The binder covers a patch on a Dyella polyketide cyclase where several loops and short stretches of strand meet one face of a helix. The patch mixes hydrophobic side chains with exposed backbone and a few charges. The binder is a 116-residue nanobody, numbered sequentially along its chain rather than by an antibody scheme.

Target: MLSVSEAAELNVPADVVWKTLGDFGAADRYLDVVERCELRHHGSSVERLLHLRGGGLVHERLVQDCPHDRALRYTIVDSPLPVADYVSTLRVDALDGERCRVSWSATFDPDGAAEEQARDAVAAIYRMGFDGLRRLHAT

Starting nanobody: QVQLQESGGGLVQPGGSLRLSCAASGDVSSILVMGWYRQSPGKQRELVATIYGGIILNHVYSVKGRFTISRENAKNAWYLQMNSLKPEDTGVYYCHAALRGRGESWGQGTQVTVSS

Predicted starting complex, target first:
Amino acid sequence: MLSVSEAAELNVPADVVWKTLGDFGAADRYLDVVERCELRHHGSSVERLLHLRGGGLVHERLVQDCPHDRALRYTIVDSPLPVADYVSTLRVDALDGERCRVSWSATFDPDGAAEEQARDAVAAIYRMGFDGLRRLHAT
Amino acid sequence: QVQLQESGGGLVQPGGSLRLSCAASGDVSSILVMGWYRQSPGKQRELVATIYGGIILNHVYSVKGRFTISRENAKNAWYLQMNSLKPEDTGVYYCHAALRGRGESWGQGTQVTVSS
């Protein structure tokens, strides 16, 4: 079992960032690699389809939504990424009234790639998300 | 700004192999995603293979298992190894880069012709 944990501090209030990050259907707003995010309901589950630049498709399921704690947890249902048994947690913590810390972590197994390649792929996506959040909330 | 240049296309018999190259120059650190696309006569451009931070993704069933995308870190070069070529693989092959900040870059293309 591999793990990745990334964090960034943003000069944006936590509630402002959570309005975007806590919206499971809004991933295309902060992930540059995502061309379109499509929210789906499948039975009692909330799921999303991430249509990637380059033609890939990632299908993810929300497994825990804790808006009081500004946290959510999700899994991959189907993905071209080289990971299996992927579980991820996003959370946003207030540092003060004008700043926050975004944490994005996951556990997974490698699938069709070396361990370093799988970790690097996940970490790169998370850092991309942080850069996108900074750009989105820069005013 | 990123410039892409393809090479390695040509005429090959069915069952043969080709290796396409894509050389990148300019602000190569801005590249998030590299891909190979092809456009067959009378058809829309279609994805062949994509690599995200060194990760190979599946893209088109008809080429799955016959084409392999790879990169050479030292030379800012990406490759498409094409084995067991078929006449339906004929087309213009383009290298593509998706860049930070929603930019993109395309090569000018290299012709691949699979014919007896």

All structures here are predicted, and each mutation's effect is inferred from the modelled interface, not measured. Every round modifies the best design so far, called the reference.

## Round 1: Y52Q

The nanobody's Tyr52, in CDR2, lies against target Val33 and Leu52 and hydrogen bonds to the backbone of Arg53. Relative to the reference, Y52Q greatly weakens the predicted association. The model cannot place the binder reliably. Glutamine can still hydrogen bond, so the missing aromatic surface is the likelier cause.

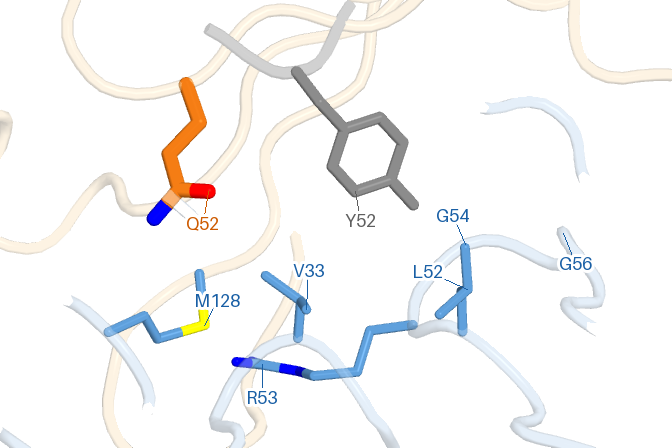
Y52Q near target Val33, Leu52 and Arg53, with the old side chain gray, the new one orange and target residues blue. Throughout, dashed lines are the polar contacts of just the one model drawn; the discussion ignores those that don't recur across predictions.

## Round 2: V33D+G101F

Binder Val33, in CDR1, grazes target Val33 and Arg53, while the backbone of Gly101 in CDR3 hydrogen bonds to target Asp32. The pair is predicted to be highly unfavorable for binding. No dependable pose emerges, and either the added charge or the bulk replacing glycine could be responsible.

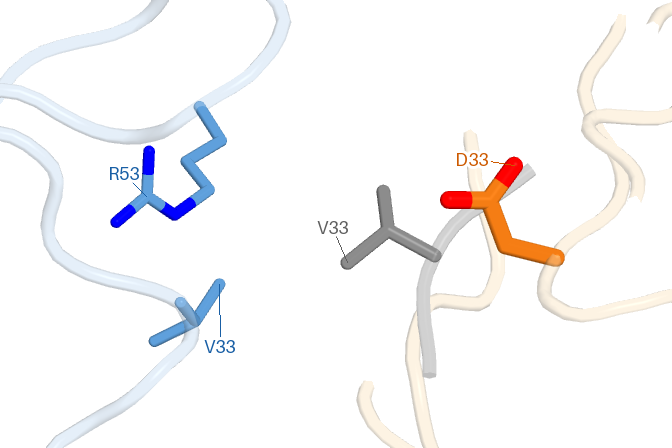
V33D beside target Val33 and Arg53.

## Round 3: V33R

This time binder Val33, with its light touch on target Val33 and Arg53, changes alone. The variant is likely much looser than the reference. Its placement is uncertain, but a long cation plausibly suits neither the space nor the neighboring target arginine.

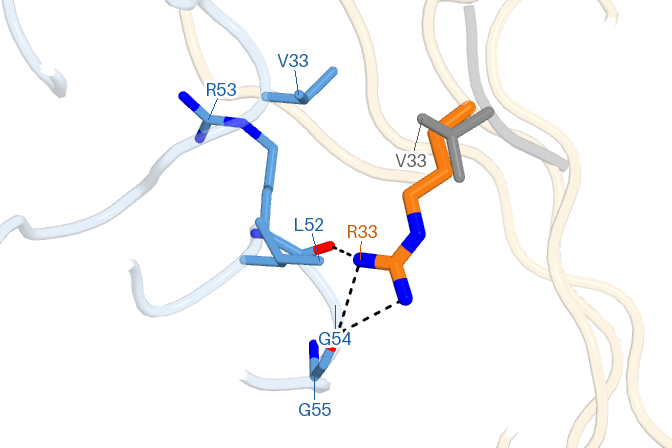
V33R with target Val33 and Leu52 through Gly55.

## Round 4: L32E

Leu32 in CDR1 rests against target Asp32. L32E strongly improves predicted binding and becomes the reference. The pose shifts and Glu32 forms a salt bridge with target Arg53, which probably drives the gain. Binder Val33 and Tyr37 now reach target Gly54, and Tyr52 trades target Leu52 for Met128. Hydrogen bonds from Tyr52 and Gly103 to Arg53 disappear.

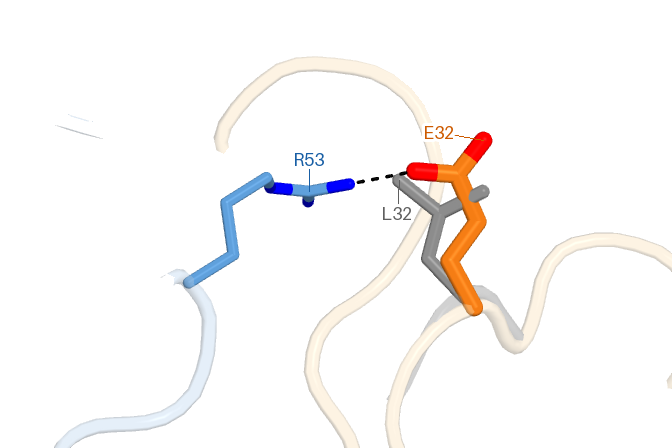
L32E and target Arg53, with the old binder laid onto the new pose.

## Round 5: H59T

His59 in CDR2 sits against target Pro80. The computed outcome for H59T is a large loss. Threonine only brushes the proline and the pose moves: binder Asn58 meets Pro80, but Val33, Leu47 and Tyr52 lose contacts along the target's Arg53–Gly55 stretch. The histidine ring may help hold the binder's orientation.

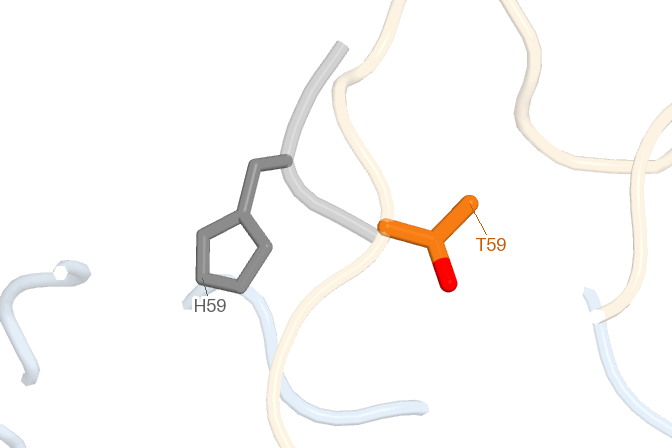
H59T, with the old binder laid onto the new pose and no target residue near enough to draw.

## Round 6: V33N+H96Y

Binder Val33 now contacts target Arg53 and Gly54, and His96 in CDR3 skims Gly54. After these mutations, the target is expected to be bound far worse. Asn33 hydrogen bonds to the Arg53 backbone and Tyr96 settles against Gly54, but the Glu32 salt bridge and Leu99's backbone hydrogen bond to Arg53 are gone. The new contacts apparently fail to compensate.

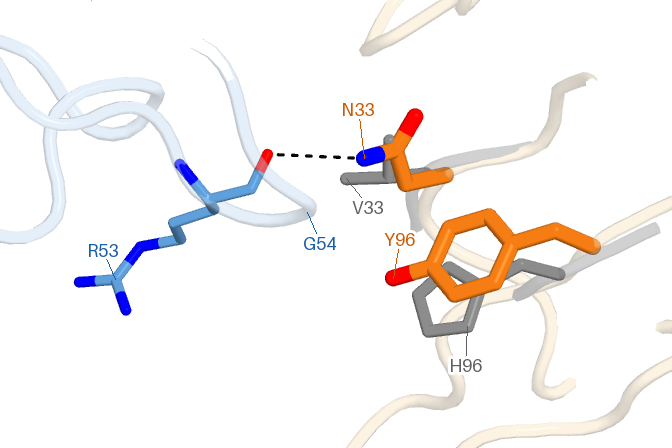
V33N+H96Y beside target Arg53 and Gly54.

## Round 7: T50V+I55K

In CDR2, Thr50 lightly touches target Gly54, and Ile55 lies on the helix at Ala124 and Ile125. Together the mutations sharply weaken the modelled association. The model settles on no trustworthy pose. Lysine's charge seems ill suited to that nonpolar helix face, though T50V may contribute.

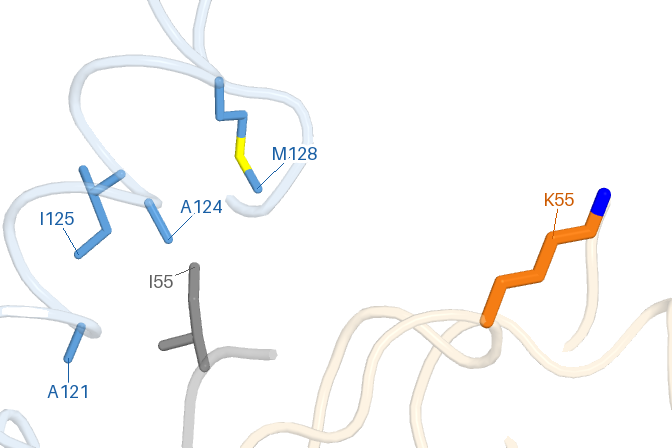
I55K with target Ala121, Ala124, Ile125 and Met128, the variant laid onto the earlier pose.

## Round 8: Y52R+L57Y

Binder Tyr52 spans target Asp32, Val33, Arg53 and Met128, while Leu57 in CDR2 covers Pro80 and Leu81. This combination is predicted to be very unfavorable, and leaves the docking unresolved. Both mutations add polarity on a largely hydrophobic surface, and removing Tyr52 was already costly in round 1.

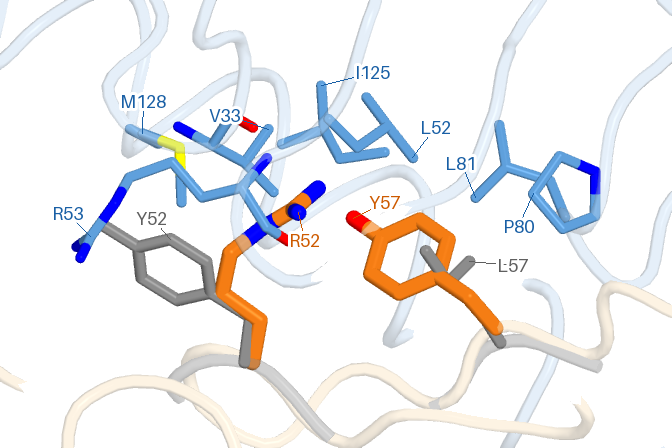
Y52R+L57Y among target Val33, Arg53, Pro80, Leu81 and Met128, the variant laid onto the earlier pose.

## Round 9: E32D+L57Q

Binder Glu32 pairs with target Arg53, and Leu57 contacts Pro80 and Leu81. The variant is likely to bind much more loosely than the reference. Without a reliable pose, I can only suggest that aspartate is too short for the bridge, or glutamine too polar for leucine's place.

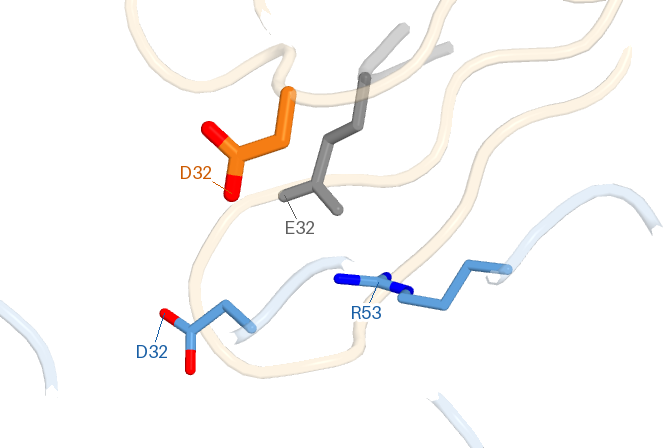
E32D near target Asp32 and Arg53.

## Round 10: V33I

Binder Val33, against target Arg53 and Gly54, receives one extra carbon. V33I weakens predicted binding, though less severely than the earlier losses. Isoleucine keeps Arg53 but not Gly54, and Leu99 loses its backbone hydrogen bond to Arg53. This suggests a close fit that even a conservative change disturbs.

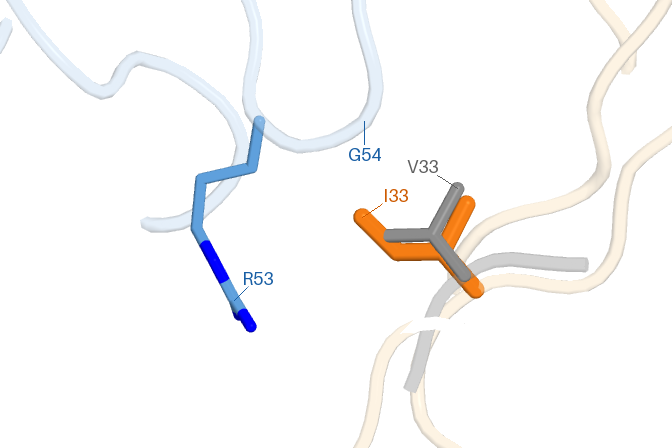
V33I beside target Arg53 and Gly54.

## Round 11: T50V+I56L

Both binder residues are peripheral, Thr50 grazing target Gly54 and Ile56 grazing Pro82 and Gln117. The predicted result is a heavy loss, with no credible pose. Such light contacts do not explain it. T50V, shared with round 7, is a suspect but is never tested alone.

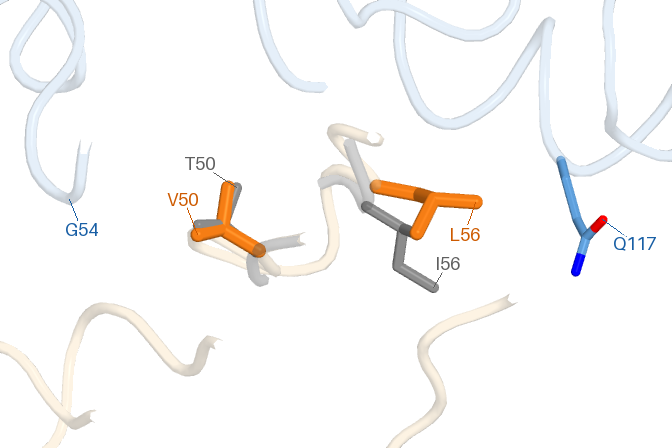
T50V+I56L with target Gly54 and Gln117.

## Round 12: I56P+L57F

Binder Ile56 skims target Pro82 and Gln117, and Leu57 lies on Pro80 and Leu81. With this pair, the target is expected to be bound better, and the variant becomes the reference. Phe57 keeps leucine's partners and adds target Val33 and Leu52, while Pro56 brushes Pro80 through Pro82. The gain comes despite losing the Glu32 salt bridge, Tyr37's hydrogen bond to Gly54 and Tyr52's contact with Arg53. Broader hydrophobic coverage or a stiffer CDR2 could account for it; the mutations are not separated.

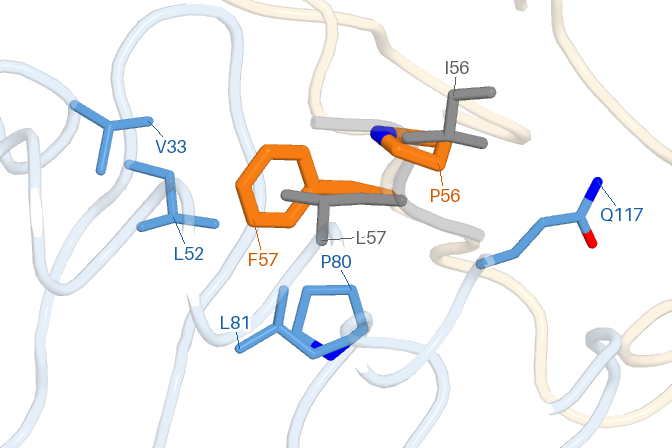
I56P+L57F with target Val33, Leu52, Pro80, Leu81 and Gln117.

## Round 13: I55L+H59Q

Binder Ile55 contacts target Ala121, Ala124 and Ile125, and His59 contacts Pro80. Against the reference, the pair greatly weakens the predicted association. The binder's position becomes uncertain. Leucine's different branching may fit the helix poorly, or losing the histidine ring may hurt as it seemed to in round 5.

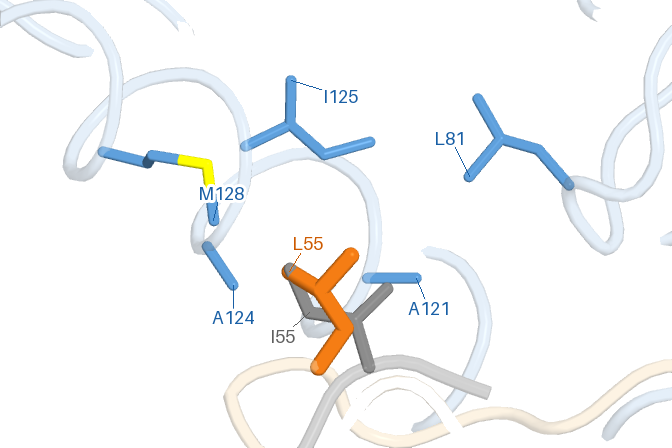
I55L with target Leu81, Ala121, Ala124, Ile125 and Met128.

## Round 14: V33M+N58G

Binder Val33 touches target Arg53 and Gly54, and Asn58 shares a backbone-to-backbone hydrogen bond with Pro80. The mutations are computed to be strongly unfavorable. Yet both positions keep those contacts, and binder Lys64 gains a hydrogen bond to the backbone of target Leu81. The contacts offer no explanation, although methionine's size or glycine's flexibility might.

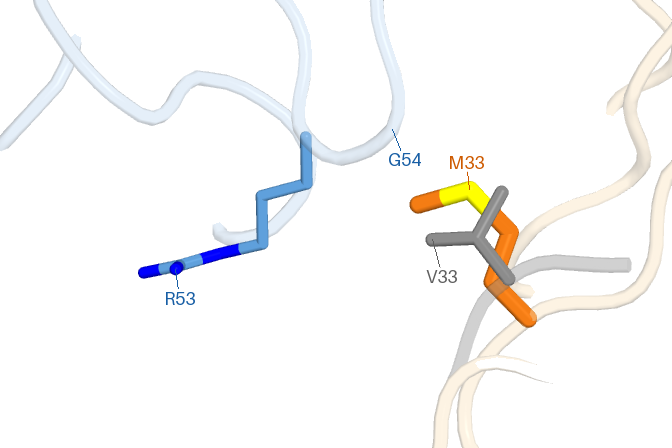
V33M beside target Arg53 and Gly54.

## Round 15: F57M+N58S

Binder Phe57 covers target Val33, Leu52, Pro80 and Leu81, next to Asn58's backbone bond with Pro80. The variant is likely on par with the reference, which stays in place. Met57 retains only Pro80 and Leu81, Ser58 preserves the backbone bond, and Lys64 again bonds to Leu81. A flexible hydrophobic residue seems adequate at 57, at least alongside serine.

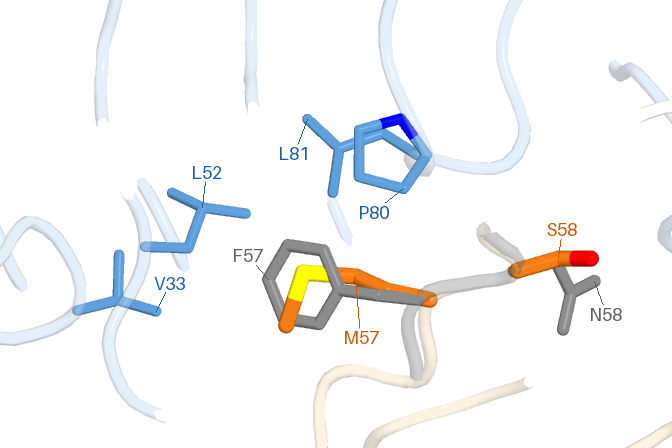
F57M+N58S with target Val33, Leu52, Pro80 and Leu81.

## Round 16: I55V+F57E

Binder Ile55 lies along target Ala121, Ala124 and Ile125, and Phe57 fills the neighboring hydrophobic patch. The pair substantially weakens predicted binding. In a shifted pose, Val55 touches target Val33 and Ile125 but neither alanine. Glu57 contacts target Leu52, Gly54 and Pro80 and hydrogen bonds to the Gly56 backbone, while binder Val33, Leu47 and His59 lose contacts. Reduced helix coverage and a carboxylate among nonpolar groups are both plausible causes.

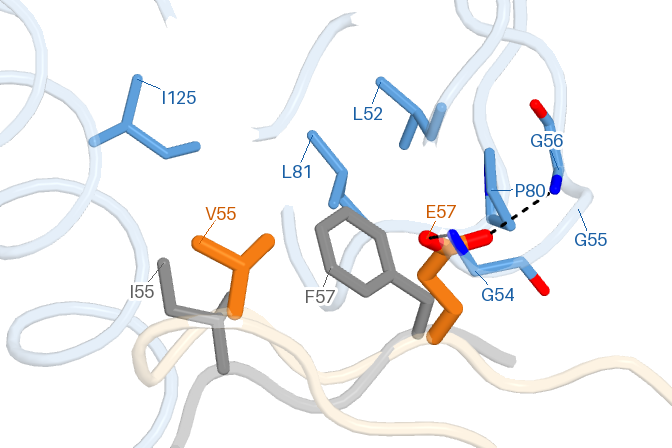
I55V+F57E with target Leu52, Gly54, Gly56, Pro80, Leu81 and Ile125.

## What the target asks of a binder

The best design comes from round 12 and carries L32E+I56P+L57F. It is predicted to bind far better than the start, with a confidently modelled interface.

Final nanobody: QVQLQESGGGLVQPGGSLRLSCAASGDVSSIEVMGWYRQSPGKQRELVATIYGGIPFNHVYSVKGRFTISRENAKNAWYLQMNSLKPEDTGVYYCHAALRGRGESWGQGTQVTVSS

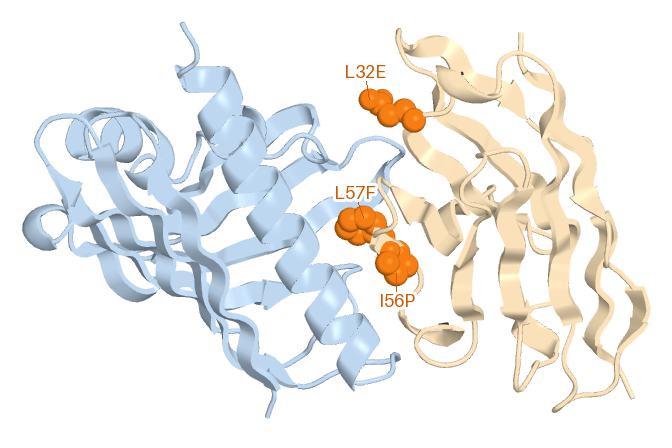
The final complex, with the target pale blue, the binder pale orange and side chains differing from the start as orange spheres.

The predictions favor an interface carried mainly by CDR2. They prefer aromatic Tyr52 against target Asp32, Val33 and Met128, Ile55 on the helix, and His59 on Pro80. Position 57 suits a sizeable hydrophobic residue, phenylalanine or perhaps methionine, over target Pro80 and Leu81, with proline accepted at 56. Position 58 binds through its backbone, and serine appears tolerable there.

In CDR1, Val33 is preferred to every replacement tried against target Arg53 and Gly54. Glutamate at 32 gives the largest predicted gain, although its salt bridge is absent from the final model. Framework Leu47 meets target Gly55 and Lys64 forms a salt bridge with target Asp111, but neither is tested by mutation.

The predictions argue against enlarging position 33 or replacing Tyr52 or His59. More tentatively, since the evidence comes from paired mutations, they disfavor T50V and polar or charged side chains at 55 and 57.